The target is a bacterial reactive intermediate/imine deaminase: MEKTVIKTNKAPVPVARYSQGIKIGNMLYTQGTIALDPQTNKMVEGDIIVQTKRVFESLTAILDSAGMKPEDVIKANVYVSDLKDFQEFNKLYNAYFPADPPPVRTTVQAKLPLNALVEVEVVAWKA

The starting binder is a nanobody, numbered sequentially along its chain: QVQLQESGGGLVQPGGSLRLSCAASGLISSSSWMSWYRQAPGKERELVATTWGSRGRPQYADSVKGRFTISRDNAKNTVSLQMNSLKPEDTAVYYCNLDQQLSGRWYSYWGQGTQVTVSS

Structure prediction before any mutation:
Amino acid sequence: MEKTVIKTNKAPVPVARYSQGIKIGNMLYTQGTIALDPQTNKMVEGDIIVQTKRVFESLTAILDSAGMKPEDVIKANVYVSDLKDFQEFNKLYNAYFPADPPPVRTTVQAKLPLNALVEVEVVAWKA
Amino acid sequence: QVQLQESGGGLVQPGGSLRLSCAASGLISSSSWMSWYRQAPGKERELVATTWGSRGRPQYADSVKGRFTISRDNAKNTVSLQMNSLKPEDTAVYYCNLDQQLSGRWYSYWGQGTQVTVSS
Repeated sequence: MEKTVIKTNKAPVPVARYSQGIKIGNMLYTQGTIALDPQTNKMVEGDIIVQTKRVFESLTAILDSAGMKPEDVIKANVYVSDLKDFQEFNKLYNAYFPADPPPVRTTVQAKLPLNALVEVEVVAWKA
Repeated sequence: QVQLQESGGGLVQPGGSLRLSCAASGLISSSSWMSWYRQAPGKERELVATTWGSRGRPQYADSVKGRFTISRDNAKNTVSLQMNSLKPEDTAVYYCNLDQQLSGRWYSYWGQGTQVTVSS
């Protein structure tokens, strides 16, 4: 199976040796995404709600470039800088992934790049 | 440039109902976030309800679950908040919010707010 590199200017441009997404067969693996504005490469101003919305817009852009949608996501790895923000994050997360069954998920607290409040990576599959 | 205009606020007795509406003008992405926030005097603004795109599942603050319903009409670029069983603690200025990416750039838009007052 051939690997396809997924690139879009609607998600943050990589600043090191990694890809925004790699598609192989029917599987897509995305980068970890933090709330950078893709044009300026600066963190958007705001709390966990604002940063989570920005993160999901970047993931949507990567999914779209691979011919996929949020309903094709099967796994989400979630990293929050402070678990006190988890309930607020979860409201946006639940709004974003409406399909049943929802993706499998791991959520952990971690110190994140650029003092981001949240980082998300996903795995998607489409028949 | 997107502009947001809220309407439907007012004075209502406890247990009453109000329906807020927010009209958006300008270019609206089908993958945008439309939300209602509220801010009571001396308190921080809080998320009340949110939805994403045309297919997102609405989500609510715990304090309003079962009483409030957010609805989004993408054809008319409107979002509404049906508020039932209102309580004095729901008294606040309610703001419509639209967050979206257009041409690779993040934009956050807010209406001017509409006052909801719940008192006997």

All structures and binding effects here come from computed models of the complex, not from measurements.

We begin with a candidate carrying p.Ser32Asn in CDR1 and p.Gln59Trp in CDR2, and predicted binding is much weaker than for the starting design. Ser32 only grazes the target's Glu57, whereas Gln59 rests against its Lys91, Asn94 and Ala95. A bulky indole may not fit there, but the complex cannot be modelled reliably, and the two changes cannot be separated.

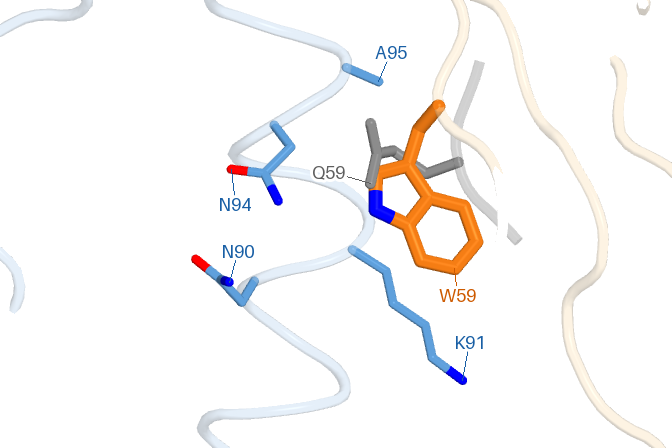
Here is p.Gln59Trp near target Lys91, Asn94 and Ala95, with old side chains gray, new ones orange and target residues blue. The close-ups each come from a single predicted structure, whose polar contacts are dashed; the description keeps to bonds found in a majority of the models.

Next comes p.Trp33Tyr in CDR1, a large predicted loss. Trp33 lies against the target's Lys53, Phe56, Glu57, Leu92, Ala95 and Tyr96, and hydrogen-bonds to Glu57. With tyrosine, no dependable binding arrangement emerges. Presumably its smaller ring cannot cover this largely hydrophobic patch.

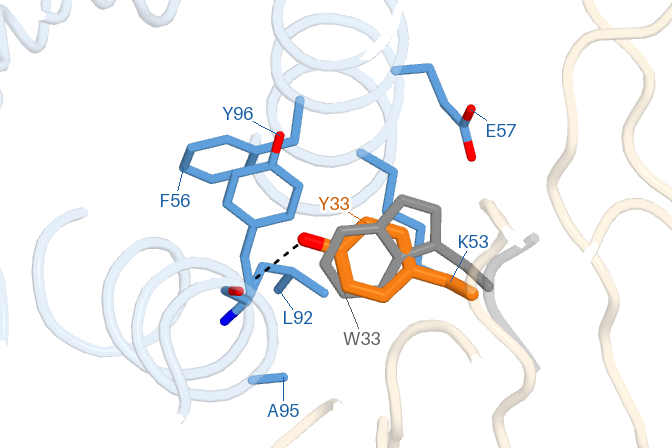
This is p.Trp33Tyr among target Lys53, Phe56, Glu57, Leu92, Ala95 and Tyr96.

Pairing p.Arg57Asn with p.Gln59Ile in CDR2 is expected to reduce affinity sharply. The binder's Arg57 makes a backbone-to-backbone hydrogen bond with target Ala95, leans on Pro98 and bonds to its backbone. Asparagine has less reach, and isoleucine replaces the flexible amide of Gln59 with a branched hydrocarbon. The binder's placement becomes uncertain, and either change could be responsible.

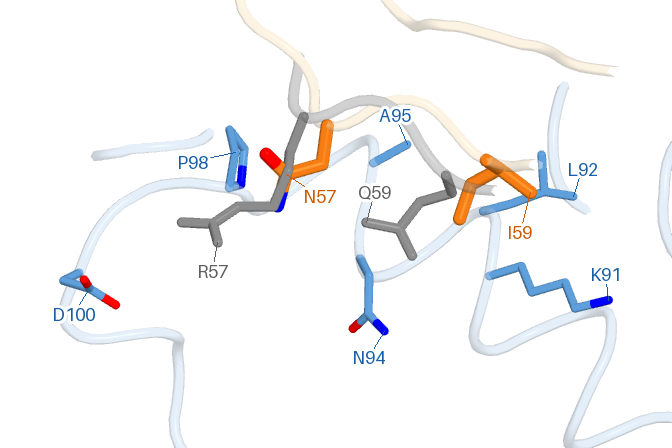
We see p.Arg57Asn and p.Gln59Ile beside target Lys91, Asn94, Ala95 and Pro98.

Now take p.Arg57Gly alone: predicted binding is essentially unchanged, and the starting design stays. Glycine gives up the contacts with target Pro98 but keeps the backbone bond to Ala95, while binder Thr50 settles against target Leu92. So the main chain seems to matter more than the side chain here, which points suspicion at position 59 in the previous candidate.

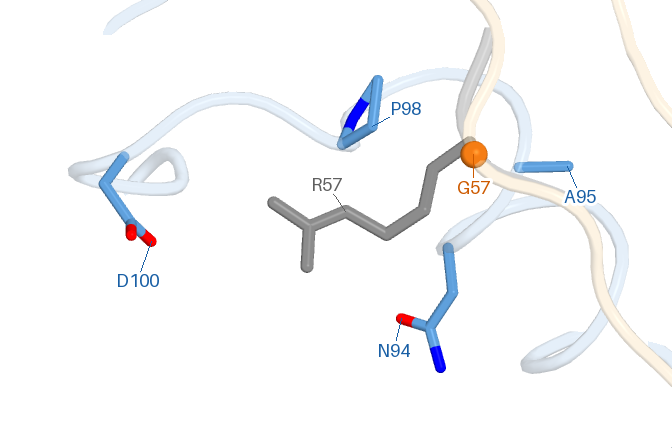
The view shows p.Arg57Gly with target Asn94, Ala95, Pro98 and Asp100.

With p.Ser31Arg and p.Trp33Tyr together in CDR1, the modelled interaction gets weaker. Both original residues hydrogen-bond to target Glu57, and their replacements yield no trustworthy complex. The loss is smaller than with Tyr33 alone, but without a reliable structure we cannot say why.

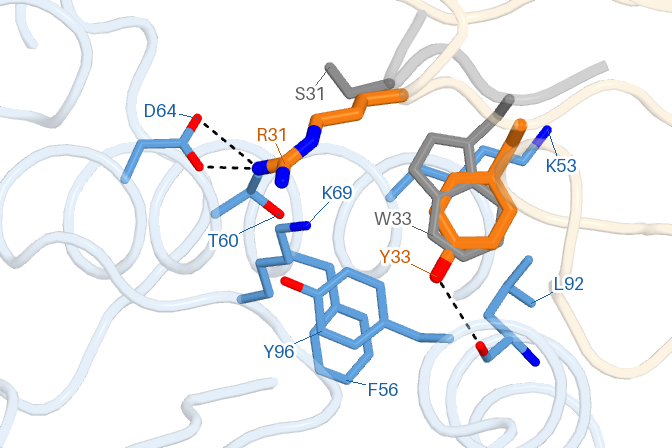
Here p.Ser31Arg and p.Trp33Tyr appear with target Lys53, Phe56, Thr60, Asp64 and Tyr96.

The single change p.Gln59Lys gives a large predicted loss. Glutamine's fit against target Lys91, Asn94 and Ala95 gives way to an unresolved interface. A positive charge beside Lys91 may be unwelcome, though the earlier losses involving uncharged replacements suggest that shape could matter too.

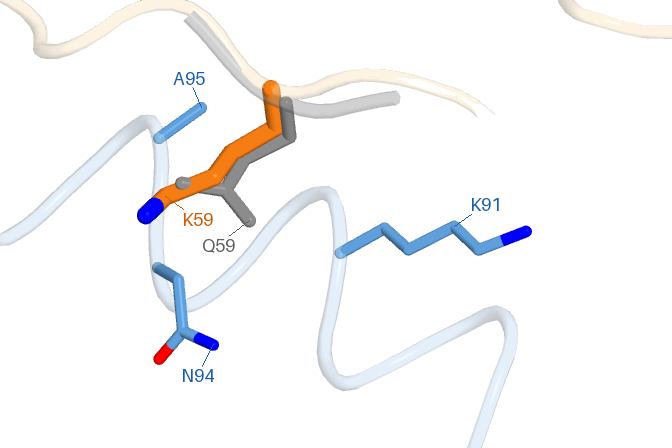
This is p.Gln59Lys next to target Lys91, Asn94 and Ala95.

Moving to CDR3, p.Gln101Tyr makes predicted binding far weaker. Gln101 touches the target's Lys10 and hydrogen-bonds to both its backbone and Arg54. An amide can donate and accept hydrogen bonds in a small space, which a rigid phenol probably cannot reproduce, although the model is too uncertain to show this.

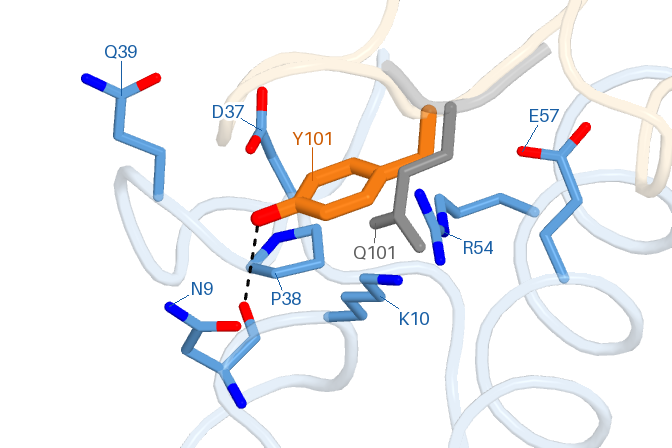
We see p.Gln101Tyr amid target Asn9, Lys10, Gln39, Arg54 and Glu57.

Further along CDR3, p.Gly104Thr is expected to enhance affinity. Glycine offers only a backbone hydrogen bond to target Gln39. Threonine still bonds to Gln39 and also rests on Asn9, so a small polar side chain seems to suit these loops. That apparently outweighs the loosening nearby: binder Gln101 stops packing on Lys10, Ser103 loses its bond to Gln39, and Trp106 leaves Val44. This becomes the best design so far.

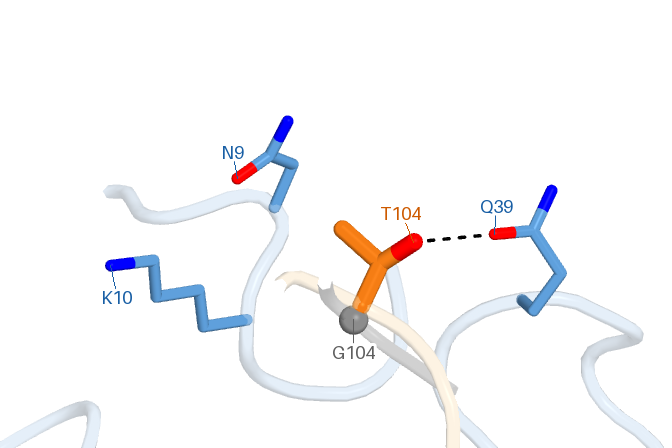
The view shows p.Gly104Thr with target Asn9, Lys10 and Gln39.

On that background we add p.Arg57His, p.Gln59Phe and, in CDR3, p.Asn97Arg, and the modelled interaction gets much weaker. The binder's Arg57 had gained a salt bridge to target Asp100, Gln59 sat in its usual place, and Asn97 hydrogen-bonded to target Lys53. No credible complex remains. Arginine facing Lys53 could be repulsive, and position 59 has already proved sensitive, but neither is isolated here.

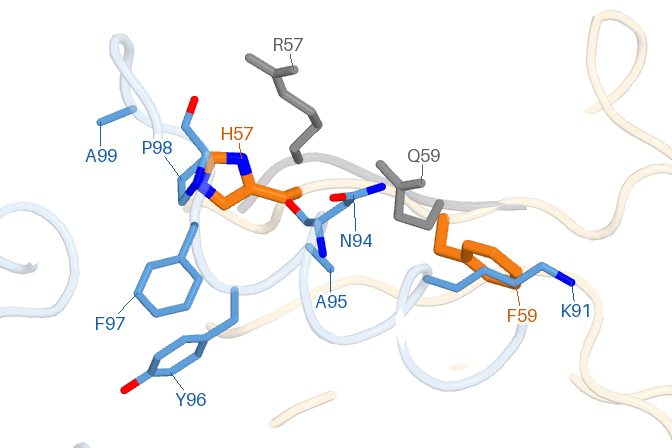
Here p.Arg57His and p.Gln59Phe are laid onto the earlier design's pose, near target Lys91, Asn94, Ala95 and Pro98.

Combining p.Trp52Tyr in CDR2 with p.Tyr107Arg in CDR3 brings a predicted gain. Trp52 hydrogen-bonds to target Glu57 and touches Pro70 and Tyr96; tyrosine keeps Tyr96 and bonds to Thr60 instead. Meanwhile, Glu57 loses contact with binder Trp33 and meets Gln101. Position 107 has no lasting target contact either way, so Tyr52 is the likelier cause, though it is not tested alone. Both changes enter the best design so far.

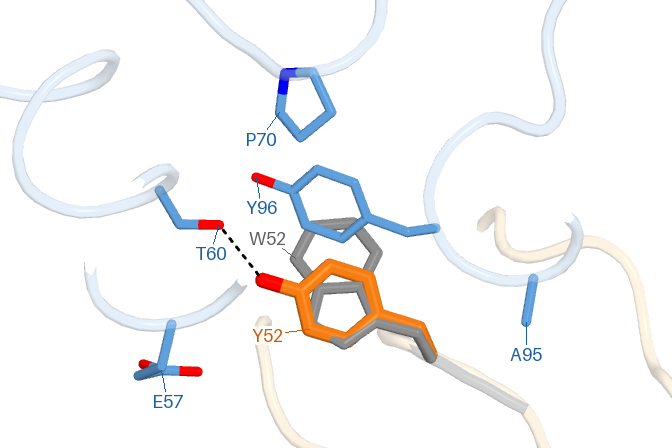
This is p.Trp52Tyr with target Glu57, Thr60, Pro70 and Tyr96.

A candidate with p.Tyr52Ile, p.Gln101Ser and p.Ser103Lys shows a large predicted loss. Isoleucine keeps the contact with target Tyr96 but has no hydroxyl for Thr60. Ser101 bonds to target Arg54 and Glu57 but no longer reaches the Lys10 backbone. Position 103 stays peripheral, and binder Trp106 regains Val44. The missing hydrogen bonds may explain the result, with their shares unknown.

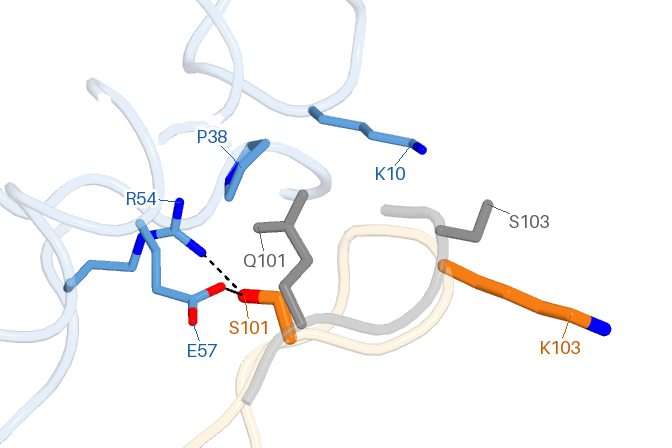
We see p.Gln101Ser and p.Ser103Lys near target Lys10, Pro38, Arg54 and Glu57.

Next, p.Ser31Arg with p.Thr104Glu is expected to reduce affinity greatly. Ser31 now only brushes the target, while arginine forms a salt bridge with its Asp64. Glu104 touches and bonds to target Asn9, but loses threonine's current contacts with Lys10 and Gln39. Binder Arg55 also comes near the like-charged target Lys69. These costs may be what outweighs the new salt bridge.

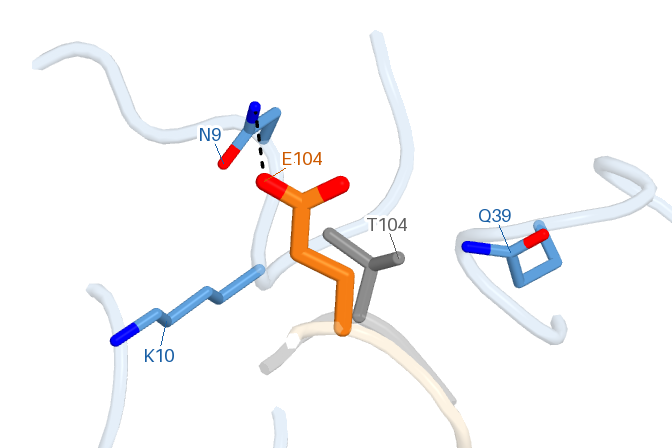
The view shows p.Thr104Glu beside target Asn9, Lys10 and Gln39.

With p.Asp99Ala, p.Ser103Val and p.Arg105Ser, all in CDR3, predicted binding is much weaker. Alanine removes the salt bridge to target Lys53, and binder Asn97 loses its bond to that lysine too. Val103 hardly engages the target. Ser105 bonds to target Gln39, but Thr104 stops doing so, and Gln101 slips off Glu57. Leaving Lys53 without its counter-charge is the most plausible cause, though the other changes may contribute.

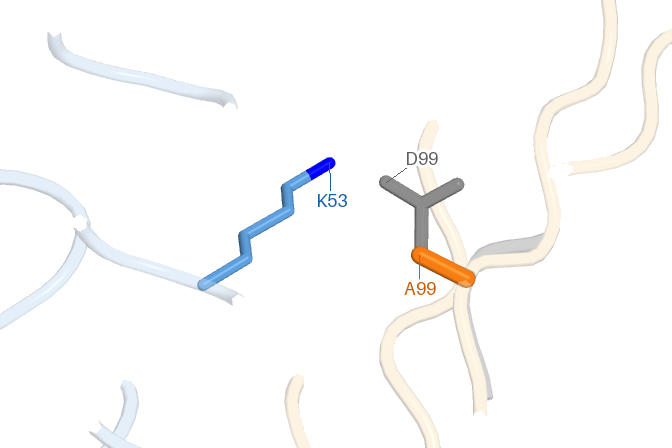
Here is p.Asp99Ala facing target Lys53.

Back in CDR2, p.Arg55Lys leaves the modelled interaction about as strong as before and is not kept. Arginine only skims target Glu71 and Pro98, whereas lysine forms a salt bridge with Glu71. Binder Thr104 loses its bond to target Gln39, however, which may cancel the benefit.

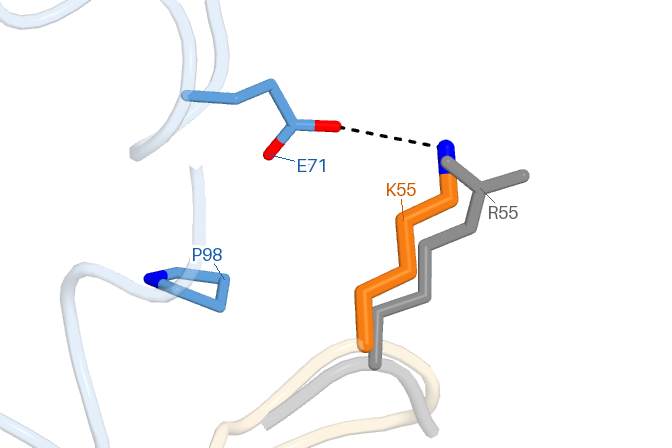
This is p.Arg55Lys with target Glu71 and Pro98.

The change p.Gln101Glu produces a predicted loss. Glutamate forms a salt bridge with target Arg54 and touches Lys10, and binder Trp106 recovers Val44. But the bond to the Lys10 backbone disappears, and the new negative charge sits close to target Glu57. Between opposite charges, a neutral amide seems the better fit.

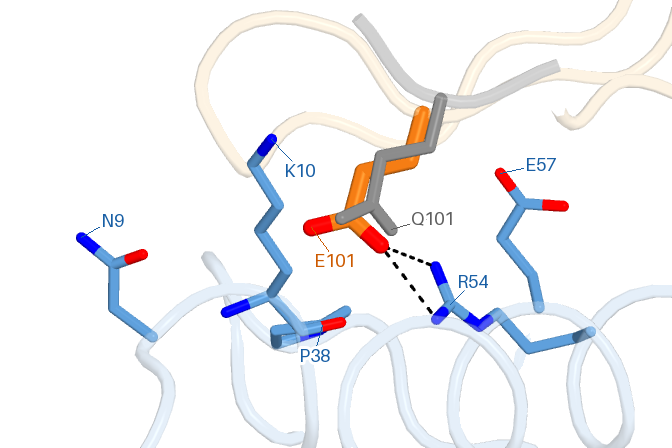
We see p.Gln101Glu among target Lys10, Arg54 and Glu57.

Now we combine p.Ser31Tyr, p.Arg55Lys and p.Ser103Tyr, and predicted binding is stronger. Tyr31 lies against target Thr60, which serine only brushed. Lys55 pairs with target Glu71 and rests on Pro98, while Tyr103, like serine, scarcely touches Lys10. Since Lys55 alone made no clear difference, the added packing by Tyr31 is a reasonable explanation, but the gain belongs to the combination. All three changes are kept.

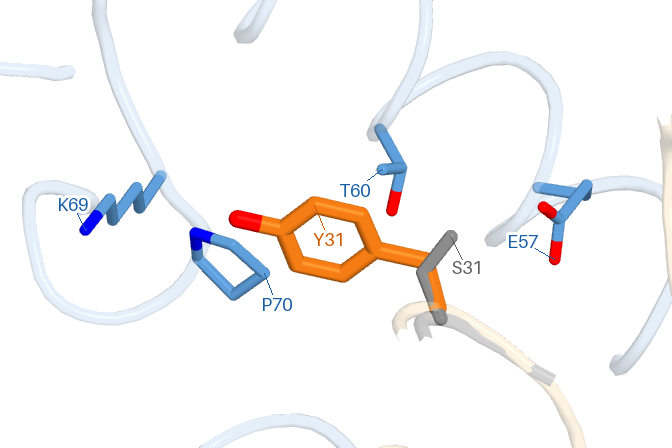
The view shows p.Ser31Tyr with target Glu57, Thr60, Lys69 and Pro70.

That candidate is the best overall, carrying p.Ser31Tyr, p.Trp52Tyr, p.Arg55Lys, p.Ser103Tyr, p.Gly104Thr and p.Tyr107Arg. Its interface is modelled with confidence, and its predicted binding is far stronger than at the start.

Its sequence is: QVQLQESGGGLVQPGGSLRLSCAASGLISSYSWMSWYRQAPGKERELVATTYGSKGRPQYADSVKGRFTISRDNAKNTVSLQMNSLKPEDTAVYYCNLDQQLYTRWRSYWGQGTQVTVSS

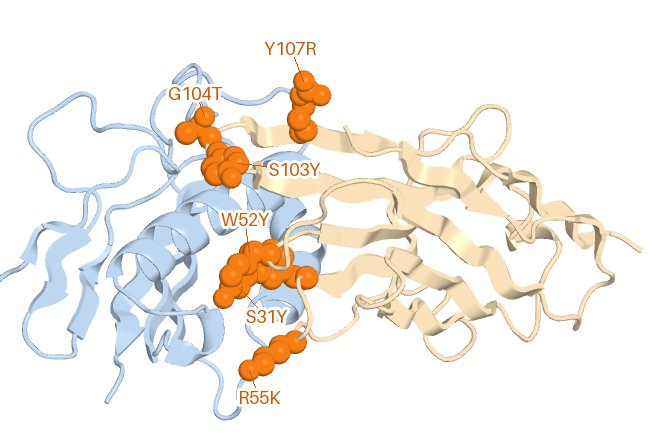
Here is the whole final complex, target pale blue and binder pale orange, with side chains that differ from the start as orange spheres.

So what does this target want? The predictions favor a large aromatic, the binder's Trp33, on the helical patch formed by Phe56, Leu92, Ala95 and Tyr96. They favor surrounding target Lys53 with the negative charge of Asp99 and the hydrogen-bonding groups of Ser35, Tyr37 and Asn97. Binder Trp106 covers the target's Lys53, Arg54 and Glu57, and Leu47 meets its Ile49, though neither binder residue is varied. Neutral glutamines are preferred at binder positions 59 and 101, and position 57 seems to serve mainly through its backbone.

Around that core, the models favor small, polar Thr104 against target Asn9 and, as parts of combinations, tyrosines at 31 and 52 beside target Thr60. Lys55 complements target Glu71 but brings no predicted gain by itself.

The predictions argue against shrinking Trp33, replacing either glutamine, removing the charge that faces target Lys53, or placing like charges side by side. They also caution against relying on a new salt bridge, which may bring nothing if existing hydrogen bonds are lost with it.